Q: An isoleucine sits in a target loop, just ahead of a cysteine and a proline, with a nanobody modelled against it. The target is a CPCC family cysteine-rich protein from Campylobacter rectus, possibly one domain of it.

Target: MIRCPCCGYLTMKYINANDGFCVDICPVCFWQFDNISNSDPDRSRGPNSVSLNQAKENYKKMGAMEERFLHFVRPP

Starting nanobody: DVQLQESGGGLVQAGGSLRLSCAASGSSSSLIVMGWWRQAPGKEREFVARIIGEDDTRLADSVKGRFTISIDSAENTLALQMNRLKPEDTAVYYCFAYRYDSYWGQGTQVTVSS

Structure prediction before any mutation:
């Protein structure tokens, strides 16, 4: 288990421990982990429509990485 | 409890097309997110496309204009239409699905020869 980079809770699973890659969706905030590096937190790349930093702000304000996902998330 | 089975991979010449399918079975009530990732030998896995519901699509920049993702919700079948294929598209393509837990297929090989 690893921490979701958006909400910080231990919600994410490795798919391959040898590669260190996690591809998972956080049930707390709905962030889809696609981290190849932590070097692009201000850019929207991969499966998420907003950047990581925008997703963090959204989670803090409303409880999900984007408003449209509020109905899918669960409490930590 | 959800099983994903990819099909449609194979060998194709550059410029050609392939259509991948991914069938979901088991306890596969309304999946929220489905998508495709790919992995070439010696490379990290790479996002290709995802769909949320039936019409909220996003594709990687490298495949925009060439690939299309769609879902048949009546059949719980995800499709990836791949046109104008390039040797750089050669990879194992993995189906992904999410409904409170993540599910992965075994992968299907796509090989694009010049």
């Amino acid at each position: 288990m690893i921490r979701c980079p958006c909400c910080g809770y231990l919600t994410m699973k490795y798919i391959n421990a040898n590669d260190g890659f996690c591809v998972d969706i956080c049930p707390v905030c709905f962030w889809q982990f696609d981290n190849i590096s932590n070097s692009d937190p201000d850019r929207s790349r991969g499966p998420n429509s907003v950047s990581l930093n925008q997703a963090k702000e959204n989670y803090k304000k409303m409880g999900a990485m984007e408003e449209r996902f509020l109905h899918f998330v669960r409490p930590p | 409890d959800v099983q994903l089975q990819e099909s449609g991979g194979g060998l194709v010449q550059a410029g050609g097309s392939l259509r991948l399918s991914c069938a979901a079975s088991g306890s596969s009530s309304s999946l929220i997110v489905m998508g495709w990732w790919r992995q070439a030998p010696g490379k990290e896995r790479e996002f290709v496309a995802r769909i949320i519901g039936e019409d909220d699509t996003r594709l990687a920049d490298s495949v925009k204009g060439r690939f299309t993702i769609s879902i048949d919700s009546a059949e719980n079948t995800l499709a990836l239409q791949m046109n104008r294929l390039k040797p750089e598209d050669t990879a194992v393509y993995y189906c992904f699905a999410y409904r409170y837990d993540s599910y992965w297929g075994q992968g299907t090989q796509v090989t694009v020869s010049s």

How do the two meet?

A: That residue is target Ile25, covered by binder Val33, Phe96 and Tyr98. Elsewhere, binder Arg50 and Arg58 hydrogen-bond to the target loop around Pro47. Numbering runs sequentially along each chain and follows no antibody scheme. All structures and binding outcomes here are computed predictions, with no laboratory measurement behind them.

Q: What comes of changing the binder's serine 30 to glycine in CDR1 and arginine 99 to aspartate in CDR3?

A: Predicted binding is improved, and this variant becomes the incumbent, the design that further changes build on. Neither position touches the target steadily, before or after, so the effect appears indirect and cannot be assigned to either change. Among other shifts, binder Tyr98 gains a hydrogen bond to the backbone of target Ile25.

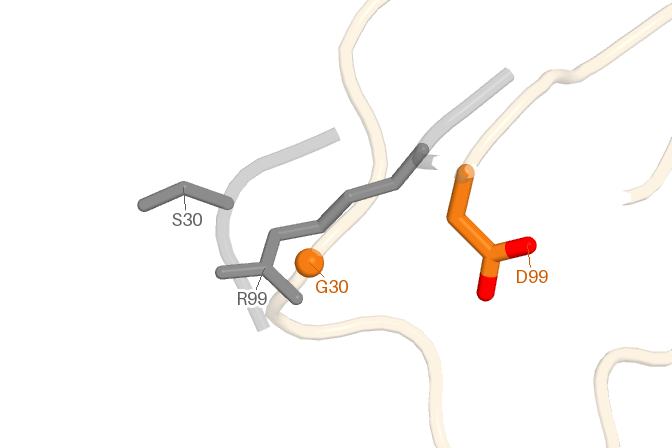
Serine 30 to glycine and arginine 99 to aspartate, old side chains gray and new orange, with no target residue (otherwise blue) near enough to draw. Throughout, dashed lines are the polar contacts of just the one model drawn; the discussion ignores those that don't recur across predictions.

Q: And returning glycine 30 to serine, along with arginine 58 to lysine in CDR2?

A: Predicted binding is unchanged, so the incumbent stays. Binder position 30 still makes no lasting contact. Lys58 keeps the positive charge and the hydrogen bond to the backbone of target Gly46, but drops the one to Asn48, which may be dispensable.

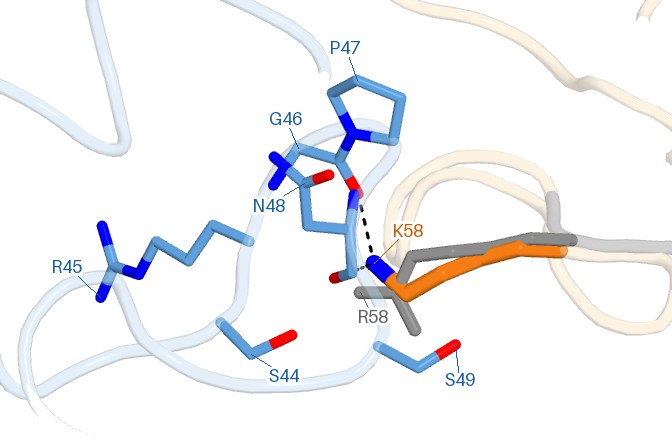
Arginine 58 to lysine, beside the target stretch from Ser44 to Ser49.

Q: What about isoleucine 32 to threonine in CDR1?

A: That reduces predicted binding. Isoleucine lies against target Phe30 and Phe72, whereas the smaller, more polar threonine reaches only Phe72. This aromatic patch probably needs fuller hydrophobic cover.

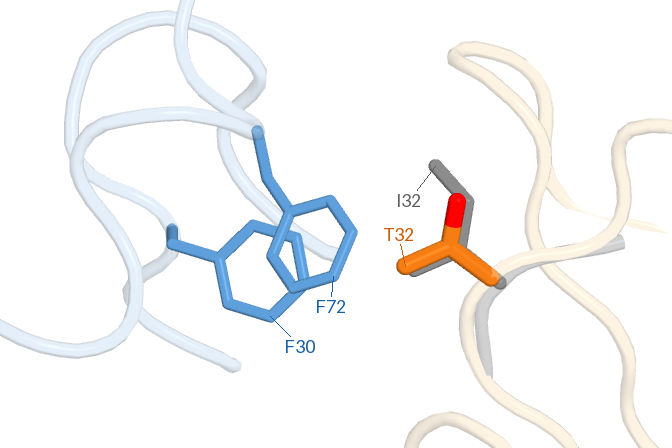
Isoleucine 32 to threonine, with target Phe30 and Phe72.

Q: How does tyrosine 100 to leucine fare in CDR3?

A: Predicted binding is reduced. Tyrosine rests against target Pro27 and Arg74 and hydrogen-bonds to the backbone of Phe72. Leucine, with neither ring nor hydroxyl, retains only Arg74, suggesting that hydrophobicity alone is insufficient here.

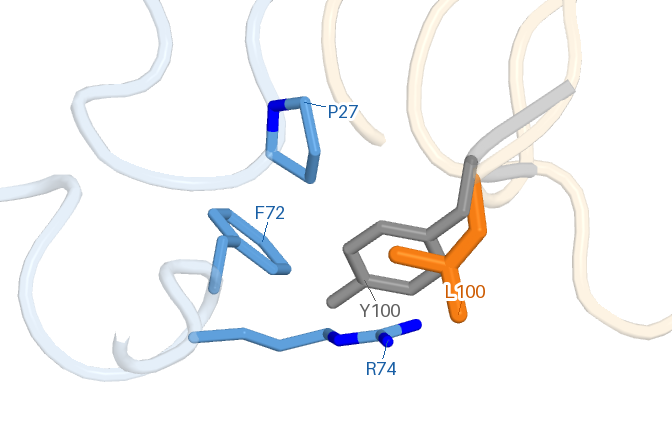
Tyrosine 100 to leucine, with target Pro27, Phe72 and Arg74.

Q: Further along CDR3, what does serine 102 to tyrosine do?

A: It reduces predicted binding. Serine's hydrogen bond to target Asp24 gives way to simple contact. Tyrosine also has a hydroxyl, but likely holds it too far out to serve the same purpose.

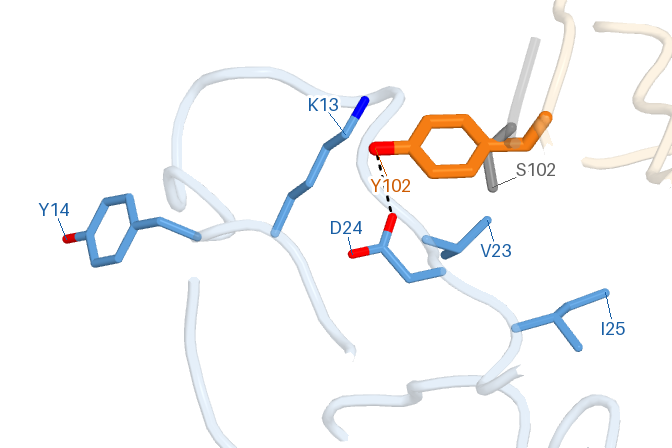
Serine 102 to tyrosine, near target Tyr14, Asp24 and Ile25.

Q: And a charge reversal in CDR2, glutamate 54 to lysine?

A: Predicted binding stays about level, and the change is not kept. Neither side chain engages the target consistently, which may be why the charge matters little.

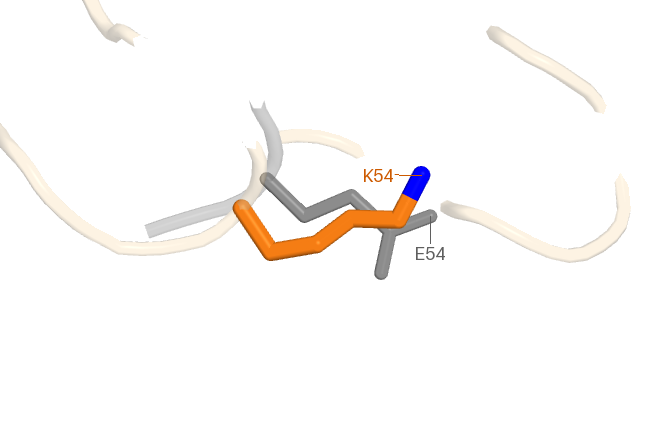
Glutamate 54 to lysine, with no target residue close enough to show.

Q: What happens with tyrosine 98 to isoleucine in CDR3?

A: Predicted binding is sharply reduced. Isoleucine still touches target Ile25, but loses the hydrogen bond to its backbone and the contact with Phe30. Binder Val33 also parts from both residues, and binder Phe96 from Ile25, so the ring seems to support a whole hydrophobic cluster.

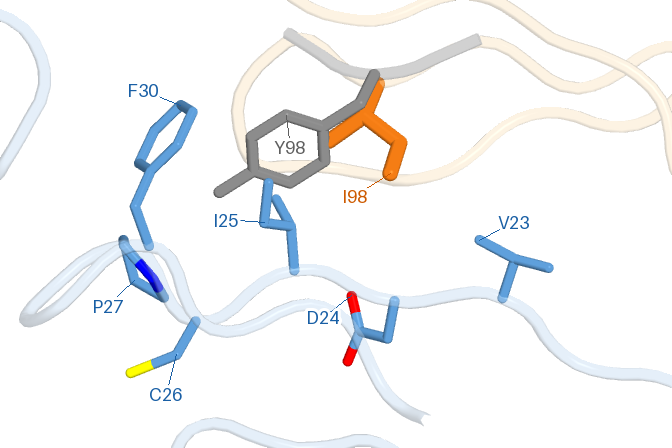
Tyrosine 98 to isoleucine, with target Ile25, Pro27 and Phe30.

Q: What about tyrosine 98 to tryptophan?

A: This leaves predicted binding unchanged, and tyrosine stays. Tryptophan preserves the backbone hydrogen bond to target Ile25, covers Ile25 and Phe30, and extends to Pro27. Another large ring with a hydrogen-bond donor can apparently do the same job.

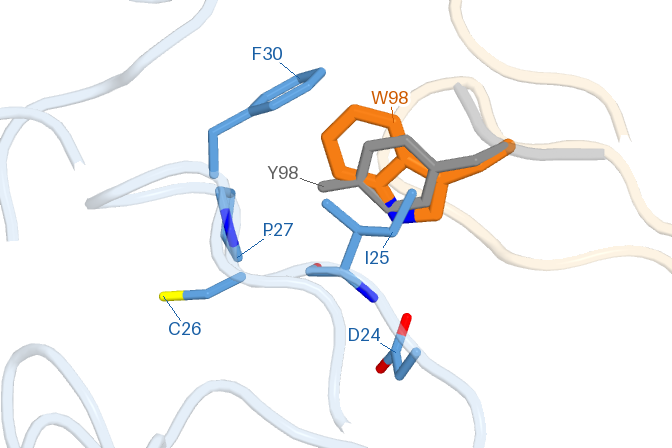
Tyrosine 98 to tryptophan, with target Ile25, Pro27 and Phe30.

Q: Suppose a variant combines aspartate 56 to glycine in CDR2 with tyrosine 100 to arginine?

A: Predicted binding is reduced. Glycine gives up the salt bridge to target Arg68. Binder Arg100 loses tyrosine's hold on target Pro27 and Phe72 and brings a positive charge next to target Arg74. Either change could be responsible.

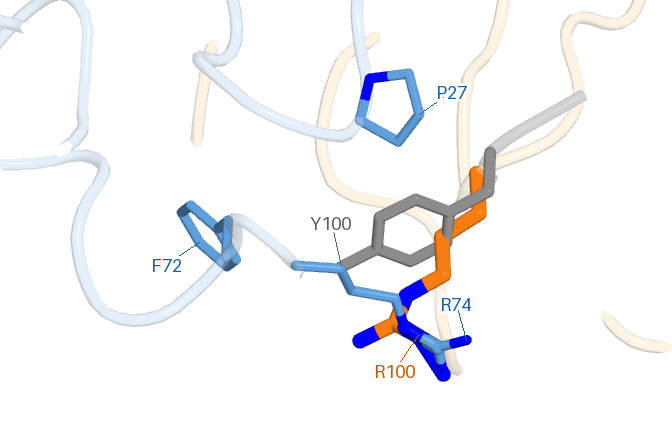
Tyrosine 100 to arginine, with target Pro27, Phe72 and Arg74.

Q: How about arginine 58 to tyrosine together with phenylalanine 96 to threonine in CDR3?

A: There is no clear shift in predicted binding, and neither is carried forward. Binder Tyr58 lies along target Pro47, Asn48 and Ser49 without arginine's backbone hydrogen bonds, while Thr96 loses touch with target Val23 and Ile25. The contacts do not explain why these losses are tolerated.

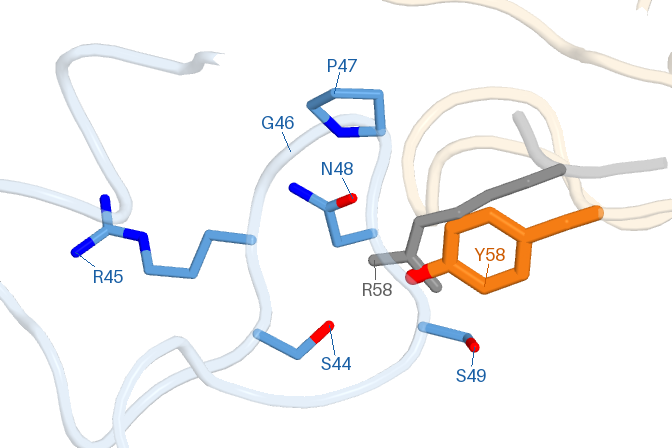
Arginine 58 to tyrosine, beside target Pro47, Asn48 and Ser49.

Q: And arginine 58 to histidine alone?

A: Predicted binding is improved, making this the incumbent. Histidine keeps only the backbone hydrogen bond to target Gly46 and the contact with Pro47. However, binder Arg50 gains a hydrogen bond to target Gln32 and no longer sits near the like charge of target Arg68. A compact, mostly neutral neighbor may let Arg50 settle more favorably.

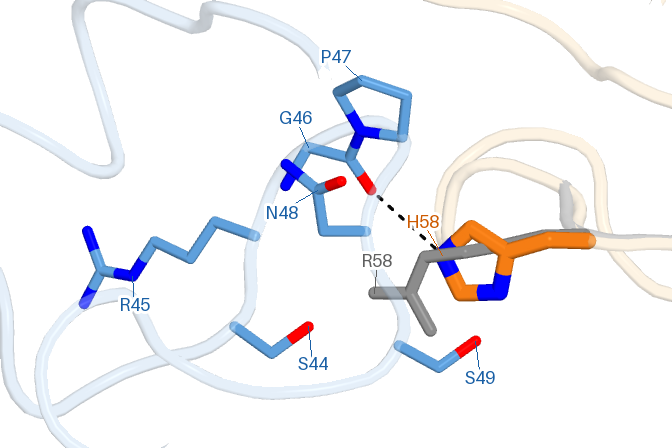
Arginine 58 to histidine, beside target Gly46, Pro47 and Asn48.

Q: What follows from phenylalanine 96 to lysine?

A: A reduction in predicted binding. Lysine hydrogen-bonds to the backbone of target Val23, but gives up the ring's packing against Val23 and Ile25. Placing a charge among those nonpolar side chains probably costs more than the bond returns.

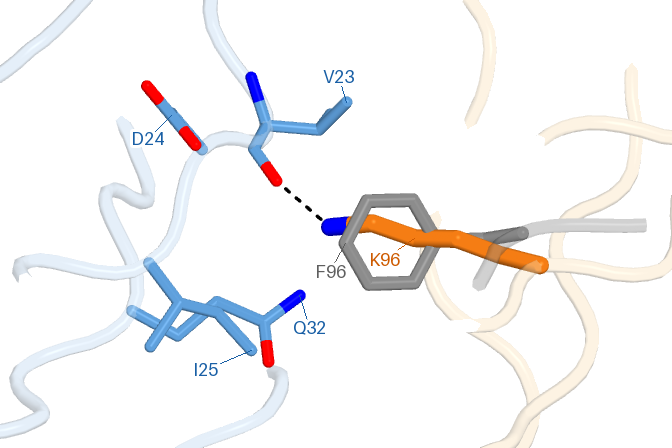
Phenylalanine 96 to lysine, with target Val23, Asp24, Ile25 and Gln32.

Q: Where does aspartate 56 to tyrosine lead?

A: Predicted binding is much the same, so aspartate remains. Tyrosine trades the salt bridge with target Arg68 for hydrogen bonds to target Ser49 and Glu66, while resting against Arg68 and Phe69. The two arrangements appear comparable.

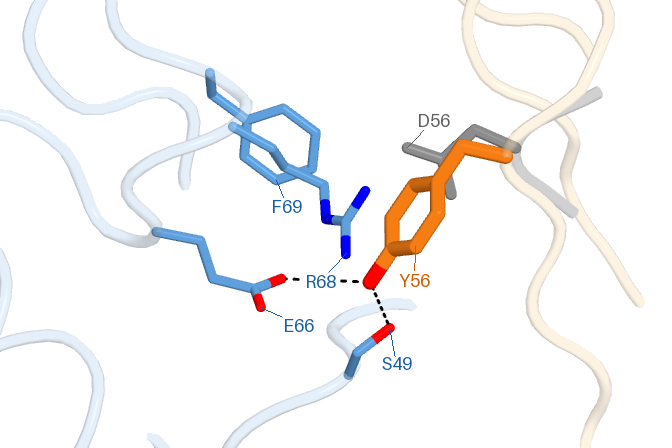
Aspartate 56 to tyrosine, with target Ser49, Glu66, Arg68 and Phe69.

Q: What about serine 102 to asparagine?

A: It improves predicted binding and joins the incumbent. Serine hydrogen-bonds to target Asp24; asparagine leans on Asp24 and bonds to the backbone of Ile25, as binder Tyr98 loses its own bond there. A short amide plausibly has suitable reach for this backbone, where the tyrosine tried at 102 is too long.

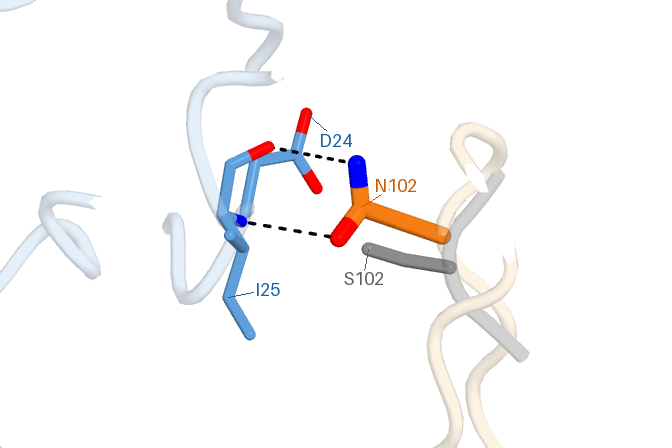
Serine 102 to asparagine, with target Asp24 and Ile25.

Q: And arginine 50 to asparagine in CDR2?

A: Predicted binding is greatly reduced. Arginine hydrogen-bonds to target Gln32 and the backbone of Pro47, and also lies against that proline. Asparagine only grazes them, so it is probably too short to bridge the gap.

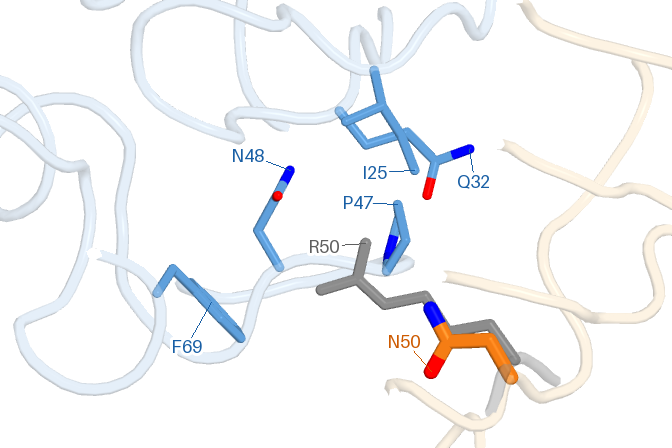
Arginine 50 to asparagine, near target Gln32, Pro47 and Asn48.

Q: How does tyrosine 98 to phenylalanine compare?

A: With this change, predicted binding is reduced. Both rings cover target Ile25 and Phe30, and the incumbent's tyrosine has no steady hydrogen bond to lose, so the direct contacts leave the result unexplained. Binder Arg50 does end up near target Arg68 again, which might contribute.

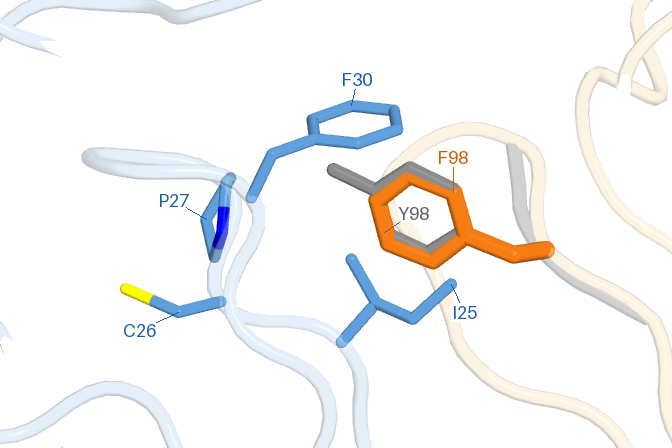
Tyrosine 98 to phenylalanine, with target Ile25, Cys26, Pro27 and Phe30.

Q: What does phenylalanine 96 to valine do?

A: It reduces predicted binding. The ring spans target Val23, Ile25 and Gln32, while valine meets only Val23. Lost coverage is a plausible cause, though similarly small threonine is tolerated in the earlier variant with Tyr58, so the surroundings may matter.

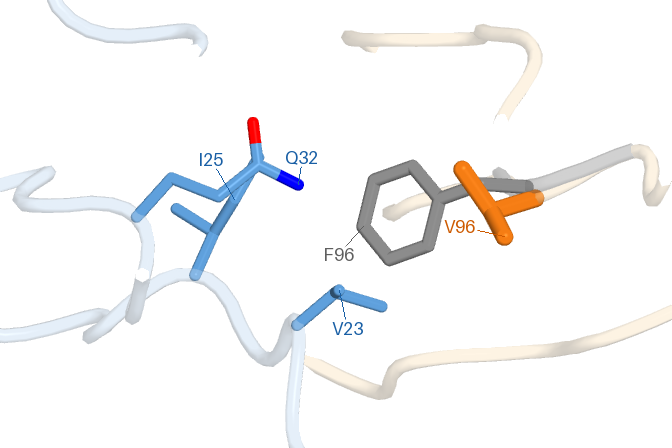
Phenylalanine 96 to valine, with target Val23, Ile25 and Gln32.

Q: And phenylalanine 96 to isoleucine paired with tyrosine 98 to tryptophan?

A: Predicted binding is unchanged, and the incumbent stands. Binder Ile96 touches only target Val23, but Trp98 keeps tyrosine's packing and adds hydrogen bonds to target Asp24 and the Ile25 backbone. Binder Asn102 loses its bond to that backbone. Gains and losses may cancel.

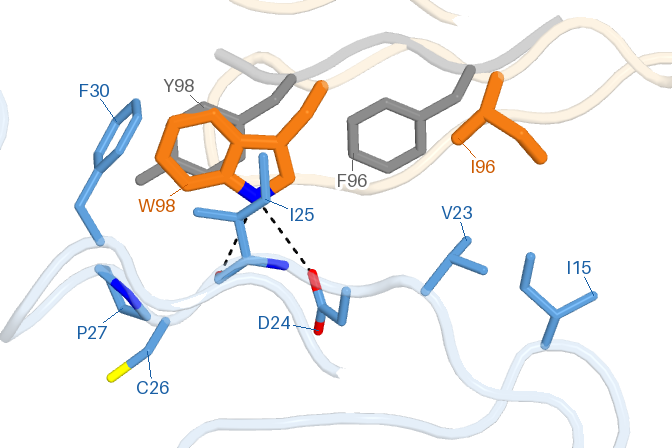
Phenylalanine 96 to isoleucine and tyrosine 98 to tryptophan, near target Val23, Asp24, Ile25 and Phe30.

Q: Which design comes out best overall?

A: The one carrying serine 30 to glycine, arginine 58 to histidine, arginine 99 to aspartate and serine 102 to asparagine. Its predicted binding is greatly improved over the start, and its interface is modelled with confidence.

Final nanobody: DVQLQESGGGLVQAGGSLRLSCAASGSSSGLIVMGWWRQAPGKEREFVARIIGEDDTHLADSVKGRFTISIDSAENTLALQMNRLKPEDTAVYYCFAYDYDNYWGQGTQVTVSS

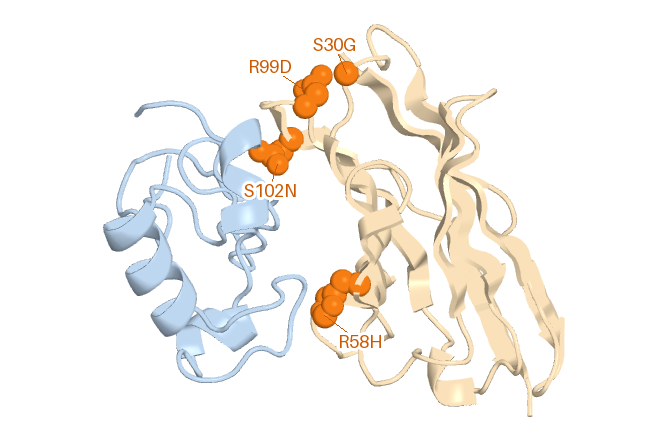
The whole final complex, target pale blue and binder pale orange, with side chains that differ from the start as orange spheres.

Q: So what does this target want from a binder?

A: The predictions favor hydrophobic cover over target Val23, Ile25, Phe30 and Phe72, supplied by binder Ile32, Val33, Phe96 and Tyr98. Position 98 does best with a large ring bearing a donor, either tyrosine or tryptophan. At 96, smaller residues hold level only alongside another change.

Around that cluster, they favor side chains that reach the target's backbone: a long Arg50 and a compact His58 at the target's Pro47 loop, Tyr100 at target Phe72, and Asn102 at target Ile25. Binder position 56 accepts aspartate or tyrosine against target Arg68, and position 54 tolerates either charge.

They disfavor shortening binder Arg50 to asparagine or removing the ring at 98 above all. Also best avoided in the binder are threonine at 32, lysine or valine at 96, phenylalanine at 98, leucine and possibly arginine at 100, and a bulky tyrosine at 102.